# Substitution analysis of a nanobody against a Paenibacillus antitoxin

Target, an MbcA/ParS/Xre antitoxin family protein from Paenibacillus: MSDIYDIYGEKYNKDSWQKFVDIHQELYDPIDPLLKTKMSQTTIPKDIQIVLLAKLGEYTFQWIERTIPALDHQTPLSYLQTEQGTNALRAAIMRMPN

Starting binder, a 125-residue nanobody (VHH): DVQLVESGGGLVQPGGSLRLSCAASGFFYSFFPMGWFRQAPGKEREFIGAISSRGGRTYYAISERGRFTISRDNSKNTLYLQMNSLRPEDTAVYYCAAADFVAPDLRRPSEYYYWGQGTLVTVSS

A model of the two together, with the target as the first chain:
Amino acid sequence: MSDIYDIYGEKYNKDSWQKFVDIHQELYDPIDPLLKTKMSQTTIPKDIQIVLLAKLGEYTFQWIERTIPALDHQTPLSYLQTEQGTNALRAAIMRMPN
Amino acid sequence: DVQLVESGGGLVQPGGSLRLSCAASGFFYSFFPMGWFRQAPGKEREFIGAISSRGGRTYYAISERGRFTISRDNSKNTLYLQMNSLRPEDTAVYYCAAADFVAPDLRRPSEYYYWGQGTLVTVSS
Repeated sequence: MSDIYDIYGEKYNKDSWQKFVDIHQELYDPIDPLLKTKMSQTTIPKDIQIVLLAKLGEYTFQWIERTIPALDHQTPLSYLQTEQGTNALRAAIMRMPN
Repeated sequence: DVQLVESGGGLVQPGGSLRLSCAASGFFYSFFPMGWFRQAPGKEREFIGAISSRGGRTYYAISERGRFTISRDNSKNTLYLQMNSLRPEDTAVYYCAAADFVAPDLRRPSEYYYWGQGTLVTVSS
């Protein structure tokens, strides 16, 4: 069975991700500054911070530490340890519509 | 802490209608995609349909297309299943469930974190 990195990495497209981030910027801008400050203290890349706060709000802080079946039963934070894993996480985040 | 509680089940005649509700508490309901499943005695759990976290997209099993409608009210932390034109084959325990935000296939029970206890629907003359 292919590695989860291979599956999501194959689907990752930088231009699509940037458009996705741009769409979420308007939802991110009015978010509570305290949540933005808390997020800025993490190691999460800024583009991912924008999307996660826009989509999950405060739930983000539980979600990033949660063992997720779709991520091969690993946490989002564990994926962020490599560039390949980070791109795989970006692809996974784009999967679900609001 | 986390609870999903189904209600609205009961006995209904063939051709009748029922509306099931699922009350959620103890978690950030509005950020979870939600699904409805059912299980008849001696059968595997069957996917009925699902709805995205904000309600912008709904998904239905092909066999249920046109008879059942899923909706949600995030202000009340409630999920709904409207069932019309009910048949004896619809007799089952109906479960609501909450999936992960990045679930790749909402038809799979393994994508769901939280499950209700179920509500019995009996369709019989």

The target site comprised helical residues, including K55, L56, Y59, W63 and I93, and loop residues around R66–A70 and M96–N98. The binder's CDR1 lay mainly against target Y59 and its CDR2 against P97 and N98, while CDR3 covered the surface around W63. Numbering is sequential along each chain and follows no antibody scheme.

All structures and effects on binding reported here were computed rather than measured. Each variant was made from the working design, the best sequence up to that point, and compared with it.

## 1. S52G

Binder S52, in CDR2, rested against target P97 and hydrogen-bonded to the N98 backbone. In the calculations, S52G appeared to compromise binding. The variant could not be placed reliably, but removal of the hydrogen-bonding hydroxyl was a plausible cause.

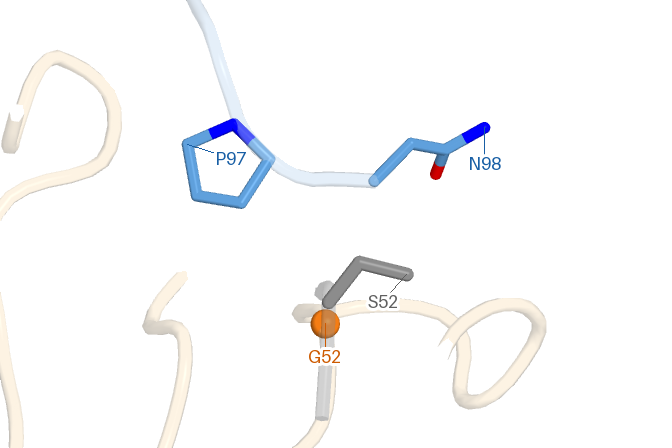
S52G beside target P97 and N98, with the old side chain in gray, the new residue in orange and target residues in blue. Here and below, any dashes link polar atoms that lie close in one sampled model; the description keeps to bonds found in a majority of the models.

## 2. R54E

Binder R54, also in CDR2, hydrogen-bonded to the backbone of target K55 and contacted N98. Once R54E was introduced, binding was expected to decrease. No dependable pose emerged, although a carboxylate may be poorly suited to a place beside backbone carbonyls.

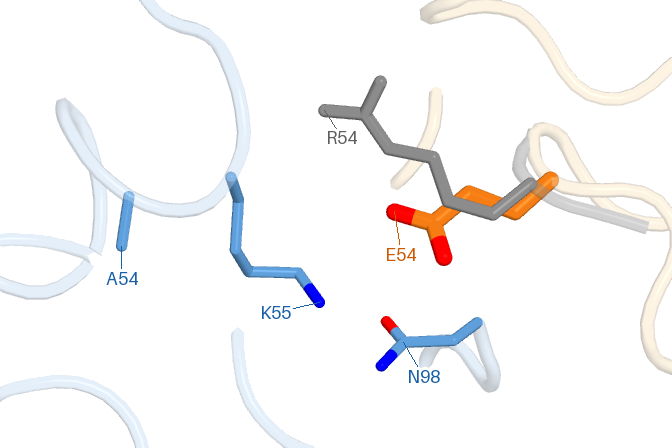
R54E with target A54, K55 and N98.

## 3. D100L

In CDR3, binder D100 hydrogen-bonded to target W63 and lay against I68. With D100L in place, the binder was predicted to underperform the working design by a wide margin. Its binding mode was uncertain. Leucine resembles aspartate in shape but cannot accept a hydrogen bond from tryptophan, which probably mattered.

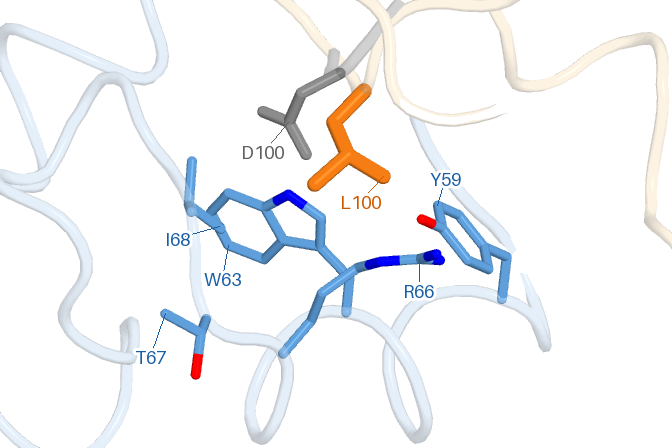
D100L laid onto the earlier pose, with target Y59, W63 and I68.

## 4. Y114D

Binder Y114, in CDR3, hydrogen-bonded to target R66. The computed effect of Y114D on binding was negative, and no reliable complex was obtained. Although aspartate can pair with arginine, it may have been too short to reach it.

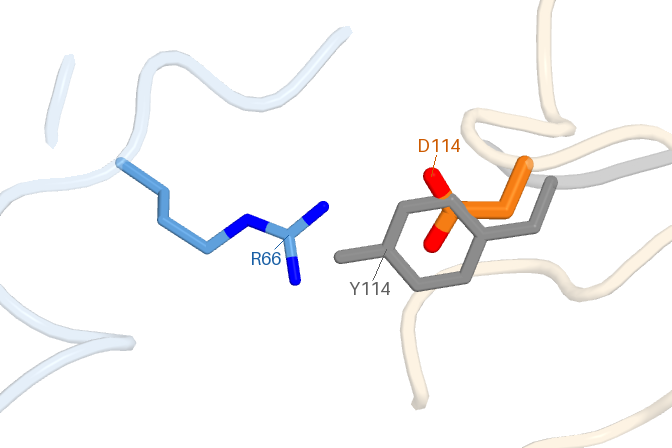
Y114D beside target R66.

## 5. F28D

The ring of binder F28, in CDR1, lay against target E58, Y59 and Q62. Binding was predicted to be poorer if F28D was made. The new contacts were unresolved, but a small acid would presumably lose the ring's packing and could be repelled by E58.

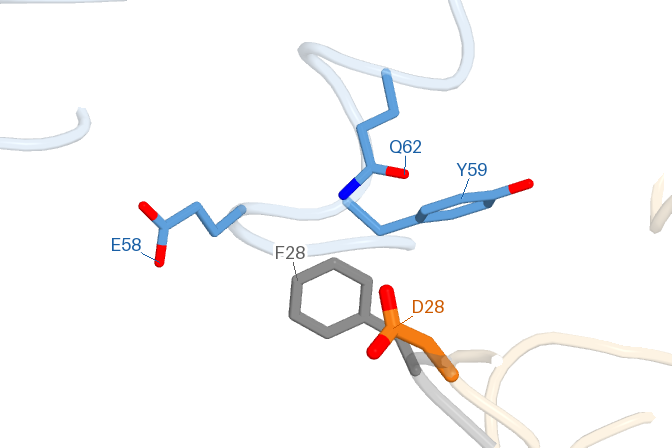
F28D with target E58, Y59 and Q62.

## 6. G55A

Binder G55, in CDR2, only grazed target N98. According to the model, G55A severely compromised binding. No trustworthy pose resulted, and the original contact did not explain so large an effect. The turn may require a backbone conformation that favors glycine.

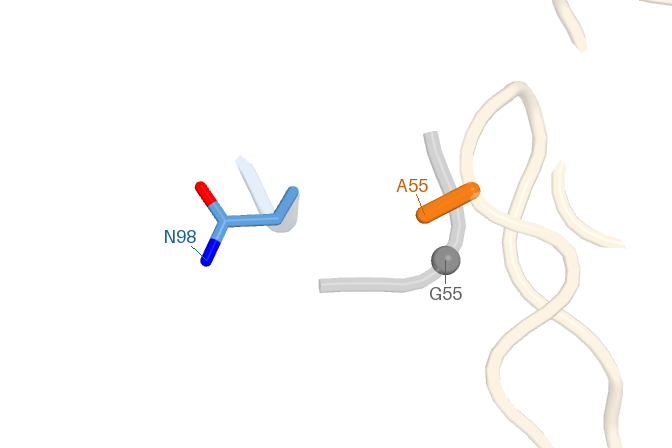
G55A beside target N98.

## 7. P104A

Binder P104, in CDR3, contacted target A70, and its backbone hydrogen-bonded to R95. Once P104A was made, binding was expected to increase greatly, and this variant became the working design.

A104 made only glancing contact with target Y8, A70 and R95, so direct packing did not account for the gain. Removing the proline ring may have let the loop settle more favorably.

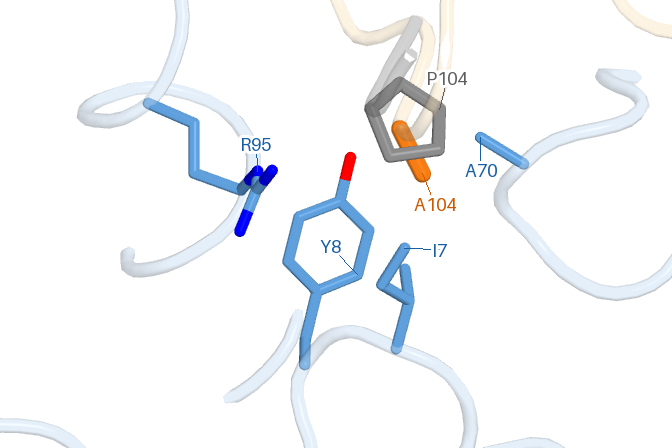
P104A with target Y8, A70 and R95.

## 8. F32Y

Binder F32, in CDR1, packed against target Y59. With F32Y in place, predicted binding fell far below that of the working design. The pose was uncertain, but the added hydroxyl may have lacked room or a polar partner.

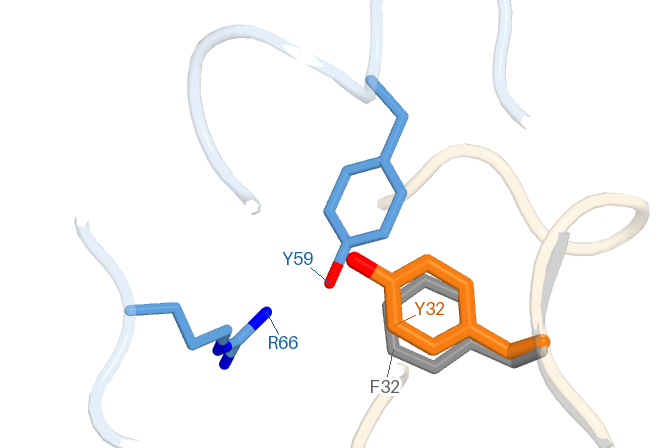
F32Y laid onto the earlier pose, with target Y59 and R66.

## 9. E111T

Binder E111, in CDR3, lightly brushed target P69 and A70. The predicted effect of E111T on binding was negative.

T111 kept no stable target contact. Binder A104 settled against target A70 and binder Y113 gained a hydrogen bond to the target T67 backbone, but binder V102 lost contact with target A92. These mixed changes offered no clear explanation.

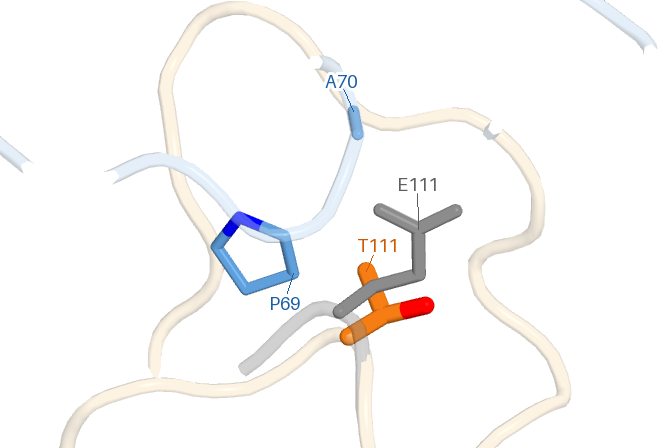
E111T with target P69 and A70.

## 10. F28G

In the working design, binder F28 contacted target Y59 and Q62. Binding was expected to be poorer if F28G was made. G28 had no persistent contact with the target. Together with F28D, this suggested that the ring's packing was itself useful.

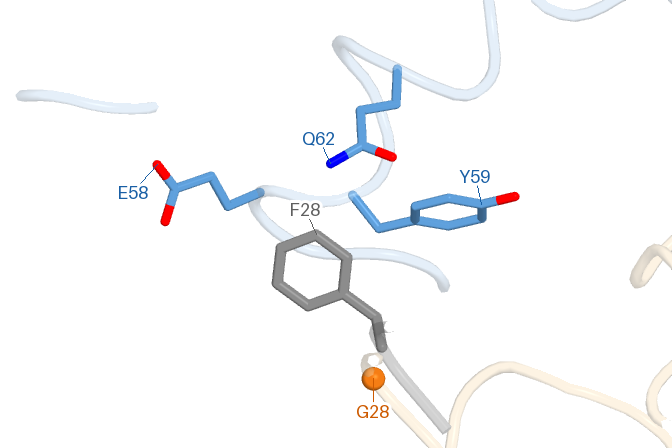
F28G with target E58, Y59 and Q62.

## 11. A103P

Binder A103, in CDR3, made marginal contact with target A70 and M96. In the model, A103P appeared to weaken binding sharply. P103 did pack against M96, so the contacts did not explain the loss. Proline may have strained the loop, and it also removes a backbone hydrogen-bond donor.

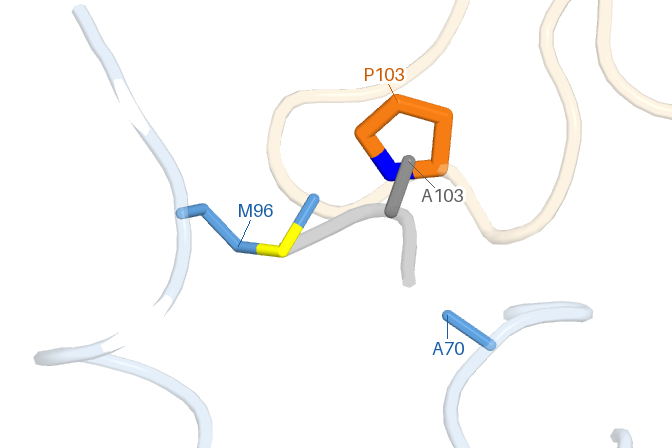
A103P with target A70 and M96.

## 12. D100M

Binder D100 still hydrogen-bonded to target W63 and touched I68. Once D100M was introduced, binding was expected to decrease greatly, and the variant had no reliable pose. Flexible methionine thus fared poorly, as branched leucine had, pointing to a need for aspartate's polar group.

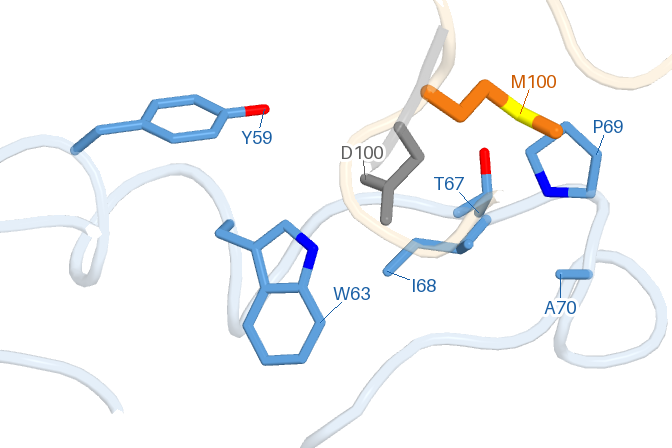
D100M laid onto the earlier pose, with target Y59, W63 and I68.

## 13. F31V

Binder F31, in CDR1, lay against target K55, L56 and Y59. With F31V in place, the binder was predicted to outbind the working design, and the substitution was kept alongside P104A.

V31 retained the contacts with L56 and Y59, while binder F101 gained one with target L52. The smaller hydrophobic side chain may have eased crowding on the patch that it shared with F101.

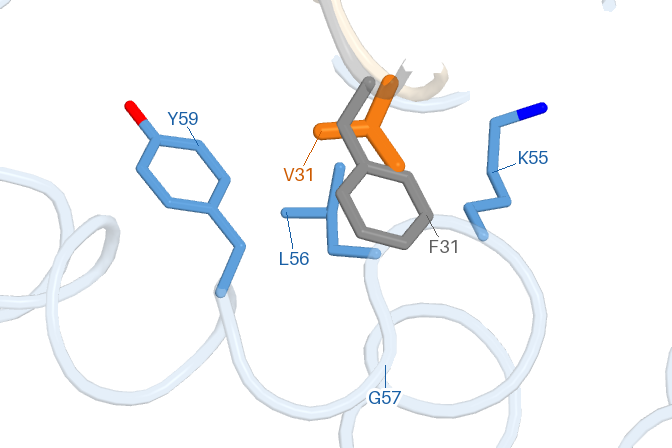
F31V with target K55, L56 and Y59.

## 14. R54Q

Binder R54 still contacted target N98 and hydrogen-bonded to the K55 backbone. The computed effect of R54Q on binding was roughly neutral, and arginine was retained.

Q54 stayed against N98 but lacked the hydrogen bond, and binder F101 lost contact with target L52. Neither that bond nor the positive charge seemed essential, so the R54E penalty more likely arose from the negative charge.

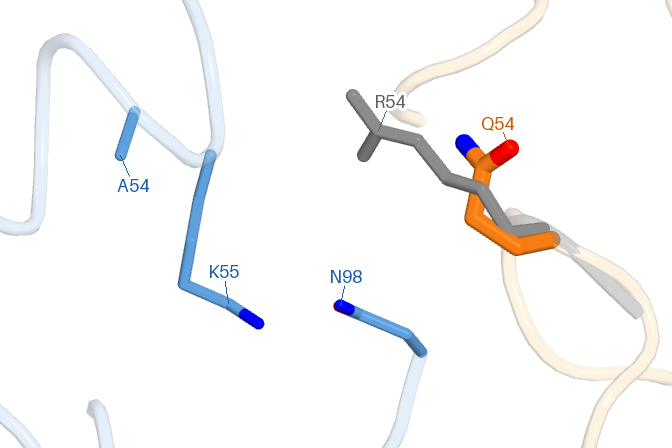
R54Q with target A54, K55 and N98.

## 15. S52G

With A104 and V31 present, binder S52 still touched target P97 and hydrogen-bonded to the N98 backbone. Binding was again predicted to be poorer if S52G was made.

G52 scarcely reached either residue. Binder R54 lost its K55 hydrogen bond and N98 contact, and sat near the like charge of target K55. Target M96 exchanged contact with binder P33 for F101, and binder L106 reached target P97. The serine probably helped to hold CDR2 in position.

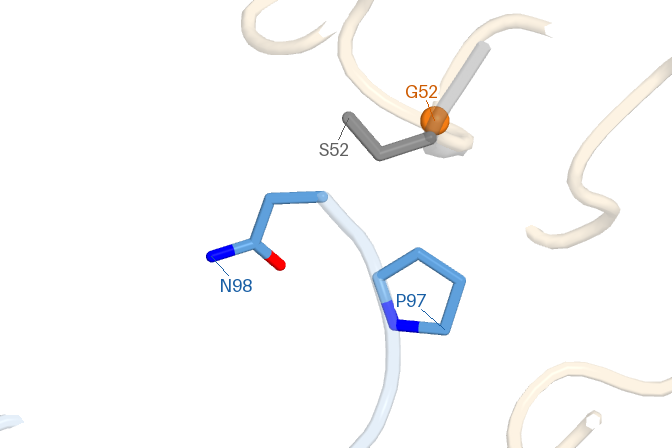
S52G with target P97 and N98.

## 16. A104P

Binder A104 lay in loose contact with target Y8, A70 and R95. In the calculations, the reversion A104P appeared to compromise binding.

Proline again packed against A70, but binder P33 parted from target M96, binder F101 parted from target L52, and the binder A103 backbone lost a hydrogen bond to target R95. This supported the inference that proline constrained the wider fit.

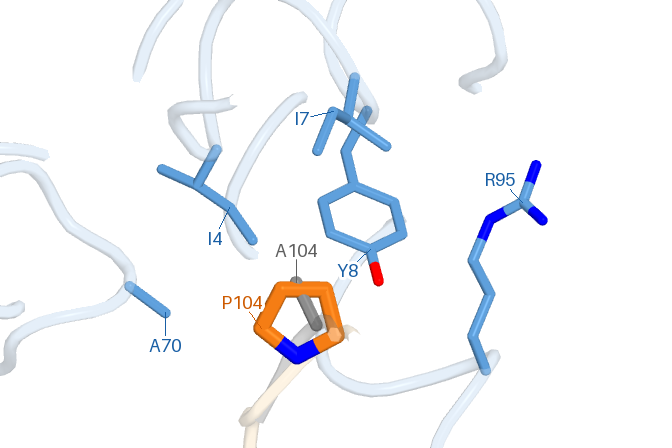
A104P with target Y8, A70 and R95.

## 17. L106I

Binder L106, in CDR3, rested on target M96. Once L106I was made, binding was expected to increase, and the substitution joined the working design.

I106 remained on M96, and binder S52 shifted its packing from target P97 to M96. Binder F101 lost contact with target L52, and binder A103 lost its backbone bond to target R95. Isoleucine's branching may have improved the fit around the methionine enough to outweigh these losses.

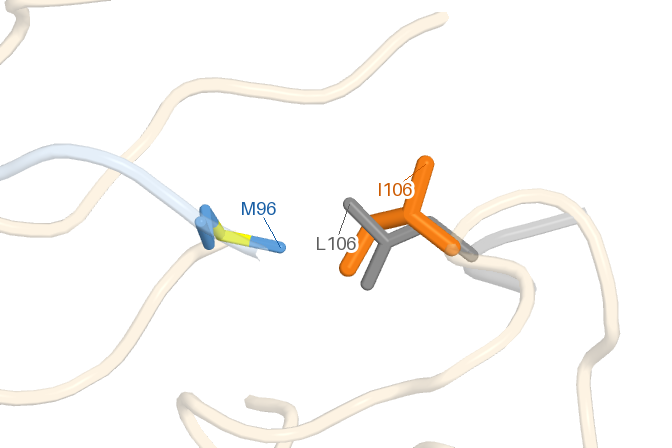
L106I beside target M96.

## 18. E111L

Binder E111 remained at the fringe of target P69 and A70. With E111L in place, the binder was predicted to fall far short of the working design.

L111 packed against P69, but binder P33 and S52 both lost target M96, with S52 returning to P97. Binder V102 also lost a backbone hydrogen bond to target R95. Since threonine had disturbed other contacts too, glutamate may have supported the conformation of CDR3.

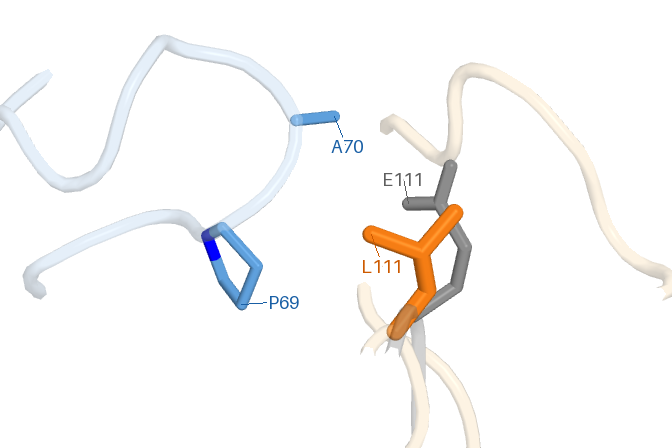
E111L with target P69 and A70.

## 19. Y113D

Binder Y113, in CDR3, lay against target R66 and P69. The modelled effect of Y113D on binding was strongly negative, and no dependable pose was found. As at position 114, an acid near R66 apparently could not replace a tyrosine.

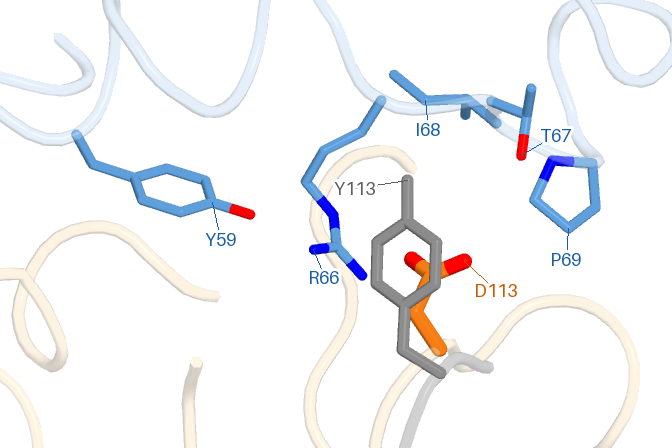
Y113D with target R66, T67, I68 and P69.

## Final design and target preferences

The best design was P104A+F31V+L106I. It was predicted to bind far better than the starting nanobody, and its interface was modelled with confidence.

Final sequence: DVQLVESGGGLVQPGGSLRLSCAASGFFYSVFPMGWFRQAPGKEREFIGAISSRGGRTYYAISERGRFTISRDNSKNTLYLQMNSLRPEDTAVYYCAAADFVAADIRRPSEYYYWGQGTLVTVSS

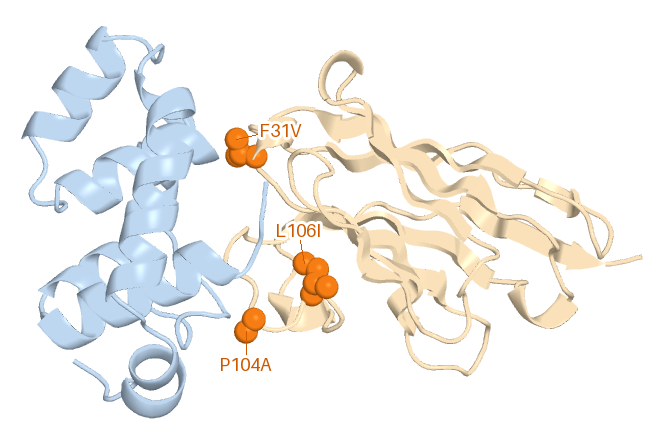
The final complex, with the target in pale blue, the binder in pale orange and the side chains of P104A+F31V+L106I as orange spheres.

The predictions favored hydrophobic coverage of the target helices. Binder F28 and F32 supplied rings against target Y59, while the smaller valine was preferred at position 31. Binder F101 and V102 covered target W63 and I93, although neither was varied. Against target M96, isoleucine was favored over leucine at binder position 106.

The favored polar contacts joined binder D100 to target W63, binder S52 to the target N98 backbone, and binder Y114 to target R66, with the ring of binder Y113 packed alongside. Position 54 accepted arginine or glutamine.

In the binder, the predictions argued against acids at 28, 54, 113 and 114, glycine at 28 and 52, hydrophobic replacements at 100, tyrosine at 32, and proline at 103 and 104. They favored G55, A103, A104 and E111 despite their slight contact with the target, which suggested that loop shape mattered alongside direct packing.